Designing a minibinder against a phage terminase small subunit

The target is the P27 family phage terminase small subunit from Holdemania.

Target sequence, possibly a single domain: MKKAGYKKKIIAACEQAGTYRPFFDEPINQLAEIMELRETAMKQFKKSGSKSVIVKATPSGPVPIKNPELSLIDNLTRTALSYWRDLGLTPSGLKKIDEKSMKQKKKSVLAEALNGF

Starting binder: SDDDEVALLRMQLMGHQMTHDLYMLKLLQMDDDDPDLEYAKQKARNAKKGIKAYKRKIREAKAAQ

Modelled complex:
């Protein structure tokens, strides 16, 4: 799925949750890009045989190394899940946003979402 | 469209799928004596339960349309 497809789905979900705000546009754009990059990294990991250790050719012969896609996927996935919570796309994140909206309407929804993991 | 009706449920499902991926990849890299091994296993099991529950919720929501 391309970045634009992720962006549409994220916006639709935020709208259904009642949490969409115009100042979410930049975080949503960043999340959509992260989701596209994550999908690409997952595909590369599967193409390499889904192994945590791969063999790298060196002048001294083959050497086992940690599959570099694992660190990338870990970082992208953890970052995406942080945005998921902060945008109200998890049950716990949505509950925190709703509670704060009932108590204080003037605070930035994005600032509370970012702090609400 | 139908996708708008279940848009939040689909994103919540995807959140569980990503959580499951995260802990399955962590488990792939852990030694048998890692002190966090059971924690990672439990997180993966909980994410899998969430995947199943939200797939069911989506089916039920679509059937009610």
């Amino acid at each position: 799925m391309k970045k634009a497809g992720y962006k549409k789905k994220i916006i639709a979900a935020c709208e259904q949750a009642g949490t969409y705000r115009p100042f979410f546009d930049e975080p949503i754009n960043q999340l959509a890009e992260i989701m596209e990059l994550r999908e690409t990294a997952m595909k590369q990991f599967k193409k390499s045989g889904s192994k945590s250790v791969i063999v790298k050719a060196t002048p001294s012969g083959p050497v086992p190394i940690k599959n570099p896609e694992l660190s990338l996927i870990d970082n992208l996935t953890r970052t995406a899940l942080s945005y998921w919570r902060d945008l109200g796309l998890t049950p716990s994140g949505l509950k925190k946003i709703d509670e704060k909206s009932m108590k204080q309407k003037k605070k930035s929804v994005l600032a509370e979402a970012l702090n609400g993991f | 469209s139908d996708d708008d009706e279940v848009a939040l449920l689909r994103m919540q499902l995807m959140g569980h799928q990503m959580t499951h991926d995260l802990y399955m990849l962590k488990l792939l890299q852990m030694d048998d004596d890692d002190p966090d091994l059971e924690y990672a296993k439990q997180k993966a099991r909980n994410a899998k339960k969430g995947i199943k529950a939200y797939k069911r919720k989506i089916r039920e929501a679509k059937a009610a349309q």

All structures and binding effects described here are computed predictions, and none was measured in a laboratory.

1. The starting binder is the first template, the best design so far. Its valine 6 grazes target Gln16, while alanine 7 rests on target Ala12 and makes a backbone hydrogen bond to Gln16. Would mutating valine 6 to glutamine and alanine 7 to isoleucine leave binding unaffected? Prediction: No, binding would drop sharply. The binder docks differently, with Gln6 lacking a steady partner and Ile7 brushing target Phe24 and Thr90. Crowding at position 7 is one possible cause.

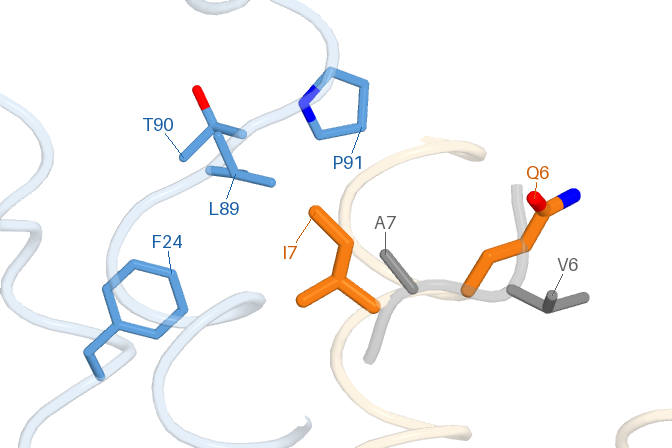
Alanine 7 to isoleucine and valine 6 to glutamine (old side chains gray, new orange) with target Phe24, Leu89, Thr90 and Pro91 (blue), the old binder overlaid on the new pose. Each close-up shows one of several predicted models, with close polar atoms joined by dashes; a bond that most other predictions lack is treated as absent in the text.

2. Binder alanine 7 contacts target Ala12 and Gln16, and methionine 18 nestles among target Met35, Arg38, Ala80, Leu81 and Trp84. True or false: alanine 7 to glutamine with methionine 18 to tyrosine strengthens binding. Prediction: False; binding gets much weaker. No reliable complex emerges. Either larger side chain might obstruct docking.

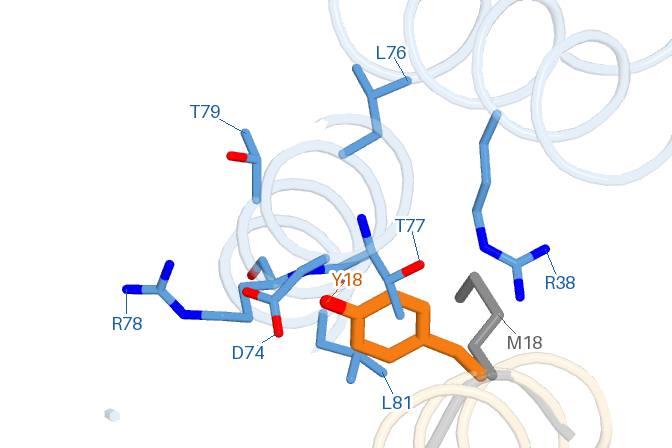
Methionine 18 to tyrosine, overlaid on the template's pose, with target Arg38, Thr77 and Leu81.

3. Binder aspartate 4 only skims target Gln16. What does aspartate 4 to asparagine do to binding? Prediction: Nothing notable; binding holds steady, and the template stays. Asn4 lightly touches target Ala12 and Gln16, so charge seems to matter little at this edge.

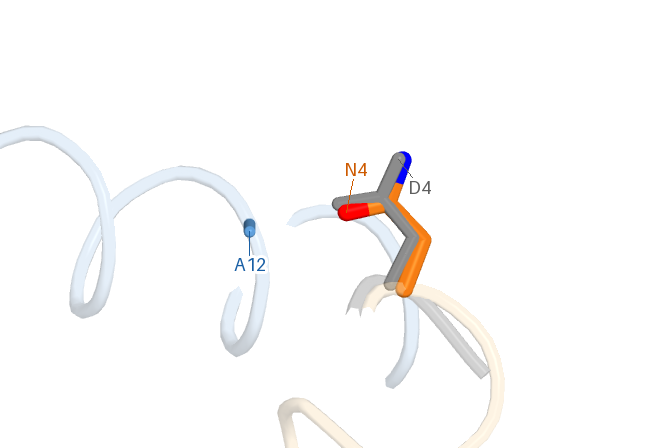
Aspartate 4 to asparagine, with target Ala12.

4. Binder histidine 16 has no consistent target contact. Does the histidine 16 to phenylalanine mutant bind less well than the template? Prediction: No, it binds better and becomes the template. Phe16 lies against target Pro91. Aromatic rings pair well with proline, and covering this nonpolar loop surface probably supplies the gain.

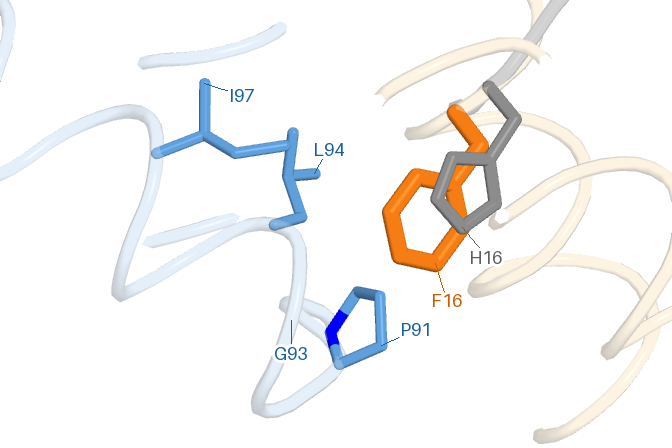
Histidine 16 to phenylalanine, with target Pro91, Gly93, Leu94 and Ile97.

5. Binder alanine 7 still meets target Ala12 and Gln16. Is the alanine 7 to glutamate mutant going to bind worse? Prediction: Yes, worse. Glu7 forms a salt bridge with target Lys9, and binder Asp4 settles against Gln16. However, binder Glu5 and Leu8 lose their backbone hydrogen bonds to Gln16, and Leu8 leaves target Leu89. The new charge pair apparently cannot repay the loss of the close fit that alanine allows.

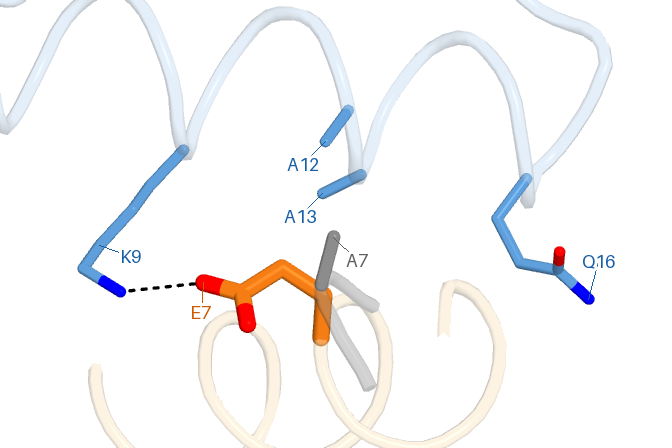
Alanine 7 to glutamate, with target Lys9, Ala12, Ala13 and Gln16.

6. Binder alanine 7 sits on target Ala12, and leucine 8 on target Gln16, Ala17 and Leu89; both make backbone hydrogen bonds to Gln16. Is it true that alanine 7 to leucine with leucine 8 to isoleucine would leave binding unaffected? Prediction: No, binding would fall steeply. The binder cannot be placed with confidence. Extra bulk at 7, or branching near the backbone at 8, may spoil the fit.

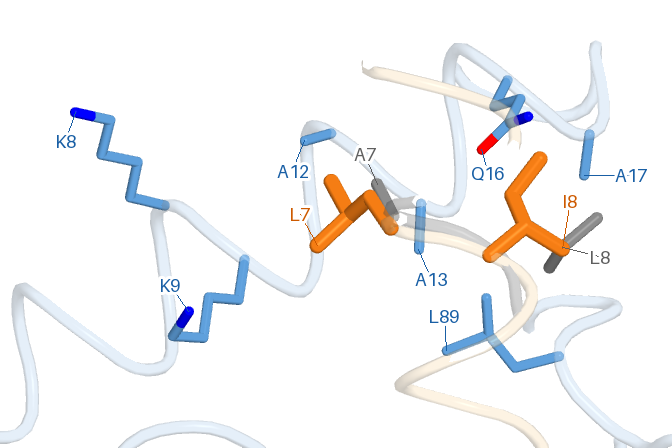
Alanine 7 to leucine and leucine 8 to isoleucine, overlaid on the template's pose, with target Ala12, Gln16 and Leu89.

7. Binder glutamate 5 makes a backbone hydrogen bond to target Gln16, and phenylalanine 16 covers target Pro91. True or false: glutamate 5 to arginine with phenylalanine 16 to leucine strengthens binding. Prediction: False; binding is essentially unchanged, and neither mutation is kept. Arg5 retains the backbone bond despite the reversed charge. Leu16 meets target Leu114 and Phe117, perhaps trading one nonpolar contact for another.

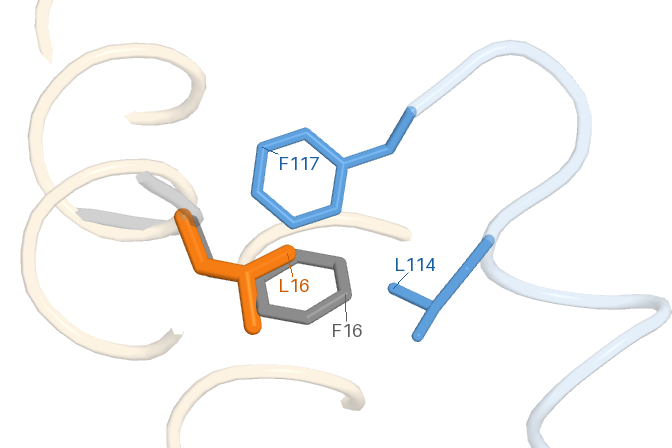
Phenylalanine 16 to leucine, with target Leu114 and Phe117, the old binder overlaid on the new pose.

8. Binder leucine 25 occupies a hydrophobic patch of target Phe45, Leu70 and Ile73. What does leucine 25 to methionine do to binding? Prediction: Nothing notable, so leucine stays. Met25 reaches the same partners, suggesting that the patch accepts another nonpolar side chain of similar size.

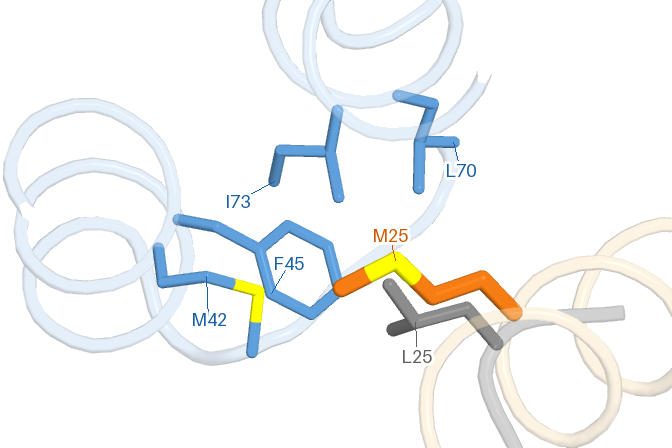
Leucine 25 to methionine, with target Met42, Phe45, Leu70 and Ile73.

9. Binder aspartate 4 grazes target Gln16, while methionine 18 fills the pocket around target Met35, Leu81 and Trp84. With aspartate 4 to asparagine and methionine 18 to tyrosine, does the mutant bind less well than the template? Prediction: Yes, far less well. No dependable pose is found. Since Asn4 alone is neutral, Tyr18 is the likely cause; its rigid ring may not fit where flexible methionine does.

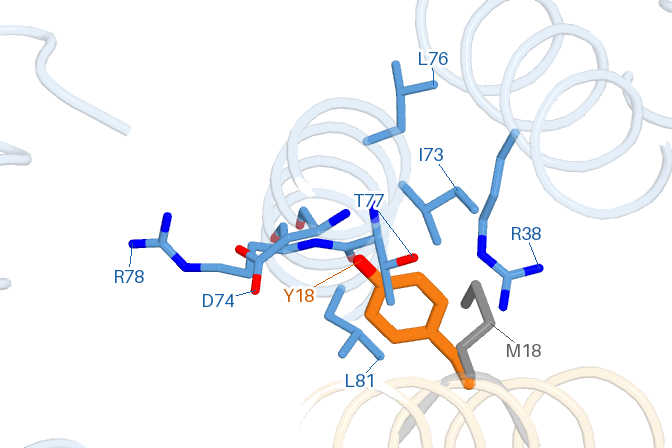
Methionine 18 to tyrosine, overlaid on the template's pose, with target Arg38, Thr77 and Leu81.

10. Binder aspartate 4 makes slight contact with target Gln16, as glycine 15 does with target Leu81 and Trp84. Is a mutant combining aspartate 4 to asparagine and glycine 15 to alanine going to bind worse? Prediction: No, better, and both mutations enter the template. Asn4 brushes target Ala12 and Gln16, and Ala15 adds light contacts with target Pro91 and Leu94. Binder Ala7 gains target Ala13, while Met14 loses target Tyr6. Given mutant 3, Ala15 probably drives the improvement, steadying the helix or filling a small gap.

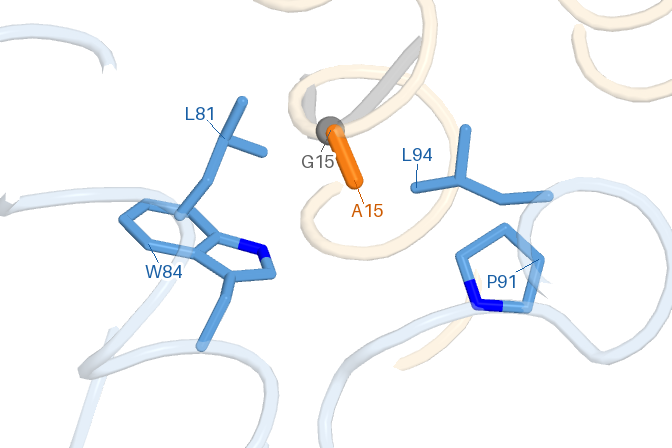
Glycine 15 to alanine, with target Leu81, Trp84, Pro91 and Leu94.

11. Binder leucine 8 contacts target Gln16, Ala17 and Leu89; aspartate 21 forms a salt bridge with target Arg38 and touches Met42. Would leucine 8 to valine with aspartate 21 to alanine leave binding unaffected? Prediction: No, binding would drop greatly. The docking becomes uncertain. Valine has less reach and alanine cannot pair with arginine, so either could be responsible.

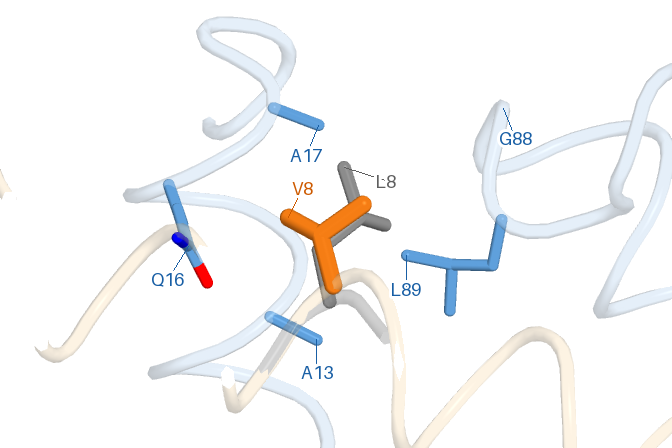
Leucine 8 to valine, overlaid on the template's pose, with target Gln16, Ala17 and Leu89.

12. Binder methionine 18 lies among target Met35, Arg38, Ala80, Leu81 and Trp84. True or false: methionine 18 to glutamine strengthens binding. Prediction: False; binding gets much weaker. No trustworthy pose remains. Glutamine is about as long as methionine, so the likely problem is burying a polar amide in a mostly hydrophobic pocket.

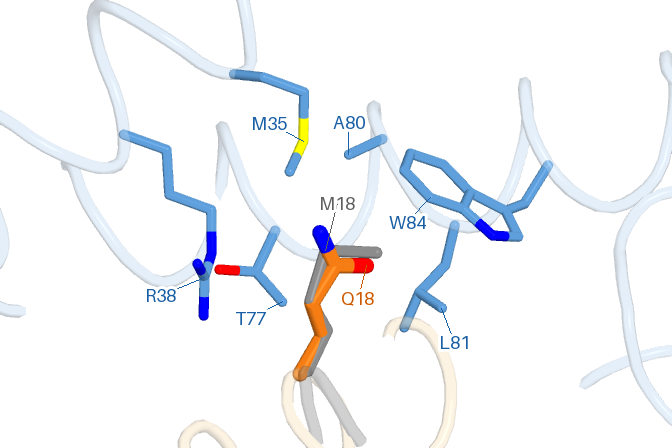
Methionine 18 to glutamine, overlaid on the template's pose, with target Met35, Leu81 and Trp84.

13. Binder arginine 10 has no steady partner, and lysine 43, on the second helix, leans on target Ile97. What do arginine 10 to serine and lysine 43 to glutamine do to binding? Prediction: They strengthen it, and both join the template. Ser10 meets target Lys9, and Gln43 grazes target Lys95. Binder Asn4, Leu8 and Ala15 settle onto target Ala12, Ala13 and Trp84, respectively, although Leu8 loses target Leu89 and its bond to Gln16, and binder Met14 leaves target Met35. Less positive charge near the target's lysines may help, but neither mutation can be credited alone.

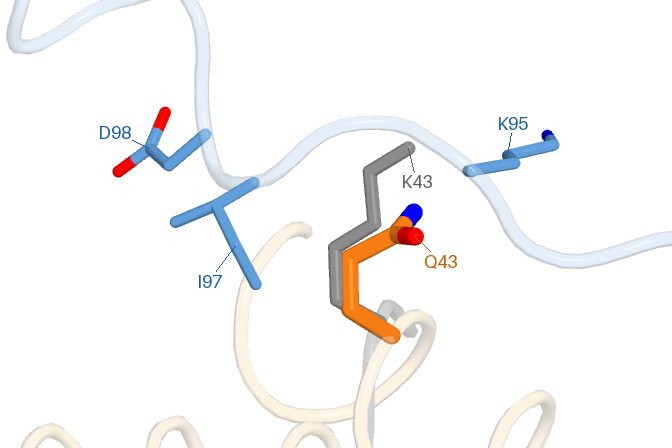
Lysine 43 to glutamine, with target Lys95, Ile97 and Asp98.

14. Binder methionine 11 sits among target Lys9, Ile10, Ala13 and Trp84, and glutamine 12 rests on target Pro91. With methionine 11 to tyrosine and glutamine 12 to tryptophan, does the mutant bind less well than the template? Prediction: Yes, much less well. Tyr11 exchanges target Lys9 for Leu89 and hydrogen bonds to Trp84, while Trp12 meets target Thr90. The pose shifts, and binder Asn4, Leu8 and Ala15 lose contacts. One or both rings may push the helix aside.

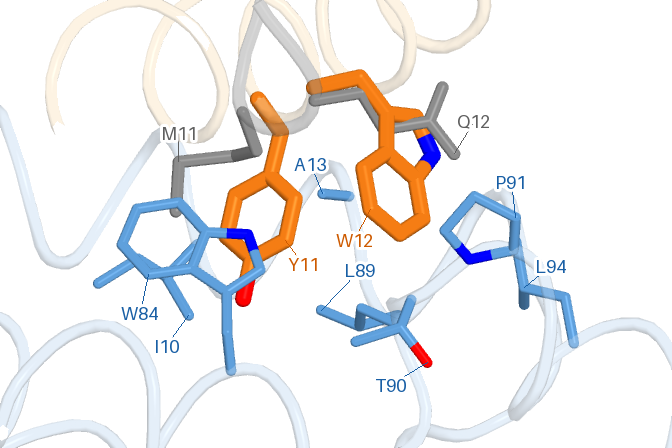
Methionine 11 to tyrosine and glutamine 12 to tryptophan, with target Trp84, Leu89 and Thr90.

15. Binder threonine 19 skims target Leu81, Leu94 and Ile97, and leucine 25 covers target Phe45, Leu70 and Ile73. Is a mutant combining threonine 19 to leucine and leucine 25 to alanine going to bind worse? Prediction: Yes, far worse. Leu19 presses against Leu81 and Leu94, but Ala25 keeps only Phe45. Despite some new contacts elsewhere, binder Tyr23 and Lys26 lose their links to target Asp98. Uncovering the hydrophobic patch is a plausible cause, though Leu19 could also disturb the target's loop.

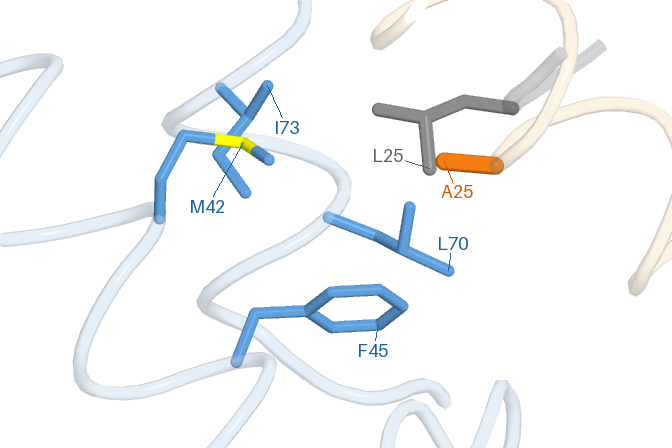
Leucine 25 to alanine, with target Met42, Phe45, Leu70 and Ile73.

16. Binder alanine 15 fits against target Trp84 and Pro91. Is it true that alanine 15 to isoleucine would leave binding unaffected? Prediction: No, binding would drop sharply. Ile15 keeps both partners, and binder Gln12 and Met14 gain contacts, but Met11 loses its backbone hydrogen bond to target Trp84 and Met18 leaves target Ala80. The space seems to suit a methyl group, with a bulky branched chain displacing its neighbors.

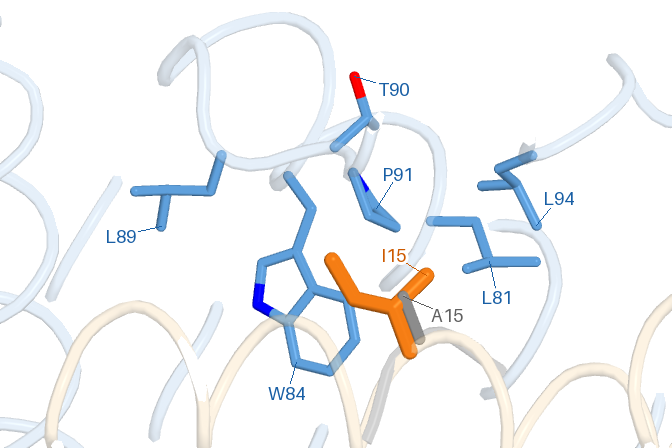
Alanine 15 to isoleucine, with target Leu81, Trp84, Pro91 and Leu94.

17. Binder methionine 11 contacts target Lys9, Ile10, Ala13 and Trp84, with a backbone hydrogen bond to the last. True or false: methionine 11 to leucine strengthens binding. Prediction: False; binding is essentially unchanged, and methionine stays. Leu11 preserves all these interactions, so moderate nonpolar bulk appears sufficient.

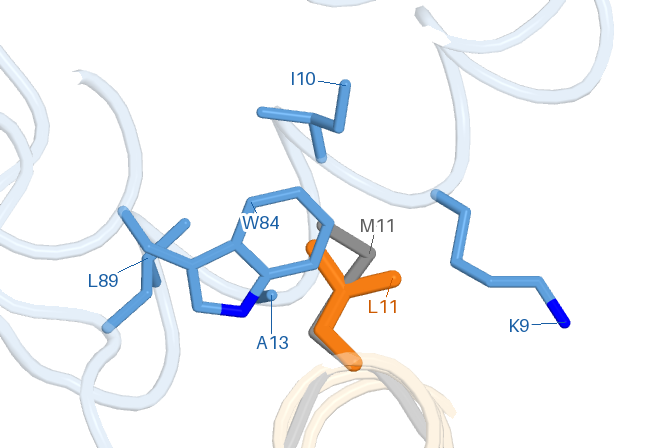
Methionine 11 to leucine, with target Lys9, Ile10, Ala13 and Trp84.

18. Binder leucine 25 lies on target Phe45, Leu70 and Ile73. What does leucine 25 to isoleucine do to binding? Prediction: Nothing notable; binding holds steady, and the template stays. Ile25 gives up Phe45 but retains Leu70 and Ile73, which may be the more important part of the patch.

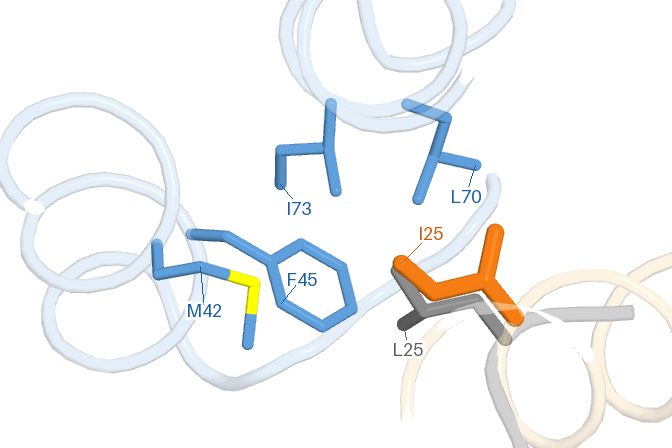
Leucine 25 to isoleucine, with target Met42, Phe45, Leu70 and Ile73.

The best design is mutant 13, predicted to bind far better than the start and with a confidently modelled interface. It carries aspartate 4 to asparagine, arginine 10 to serine, glycine 15 to alanine, histidine 16 to phenylalanine and lysine 43 to glutamine.

Final binder: SDDNEVALLSMQLMAFQMTHDLYMLKLLQMDDDDPDLEYAKQQARNAKKGIKAYKRKIREAKAAQ

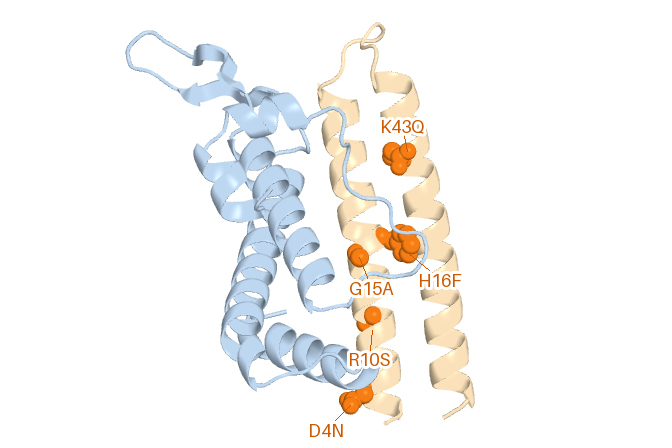
The final complex, with the target pale blue, the binder pale orange and side chains that differ from the start as orange spheres.

The predictions favor a binder whose first helix presents a closely fitted, largely nonpolar face. They favor methionine at 18 in the pocket by target Met35 and Trp84, methionine or leucine at 11 beside target Ile10, and leucine, methionine or isoleucine at 25 over target Leu70 and Ile73. Alanine is preferred at the tight positions 7 and 15. Position 16 benefits from phenylalanine against target Pro91, with leucine a possible alternative.

Evidence from paired mutations is less direct, but supports keeping binder Leu8 and the salt bridge from Asp21 to target Arg38, and using neutral polar residues at 10 and 43 near the target's lysines. The predictions argue against glutamine or tyrosine at 18, larger side chains at 7 or 15, large rings together at 11 and 12, and alanine at 25 combined with leucine at 19.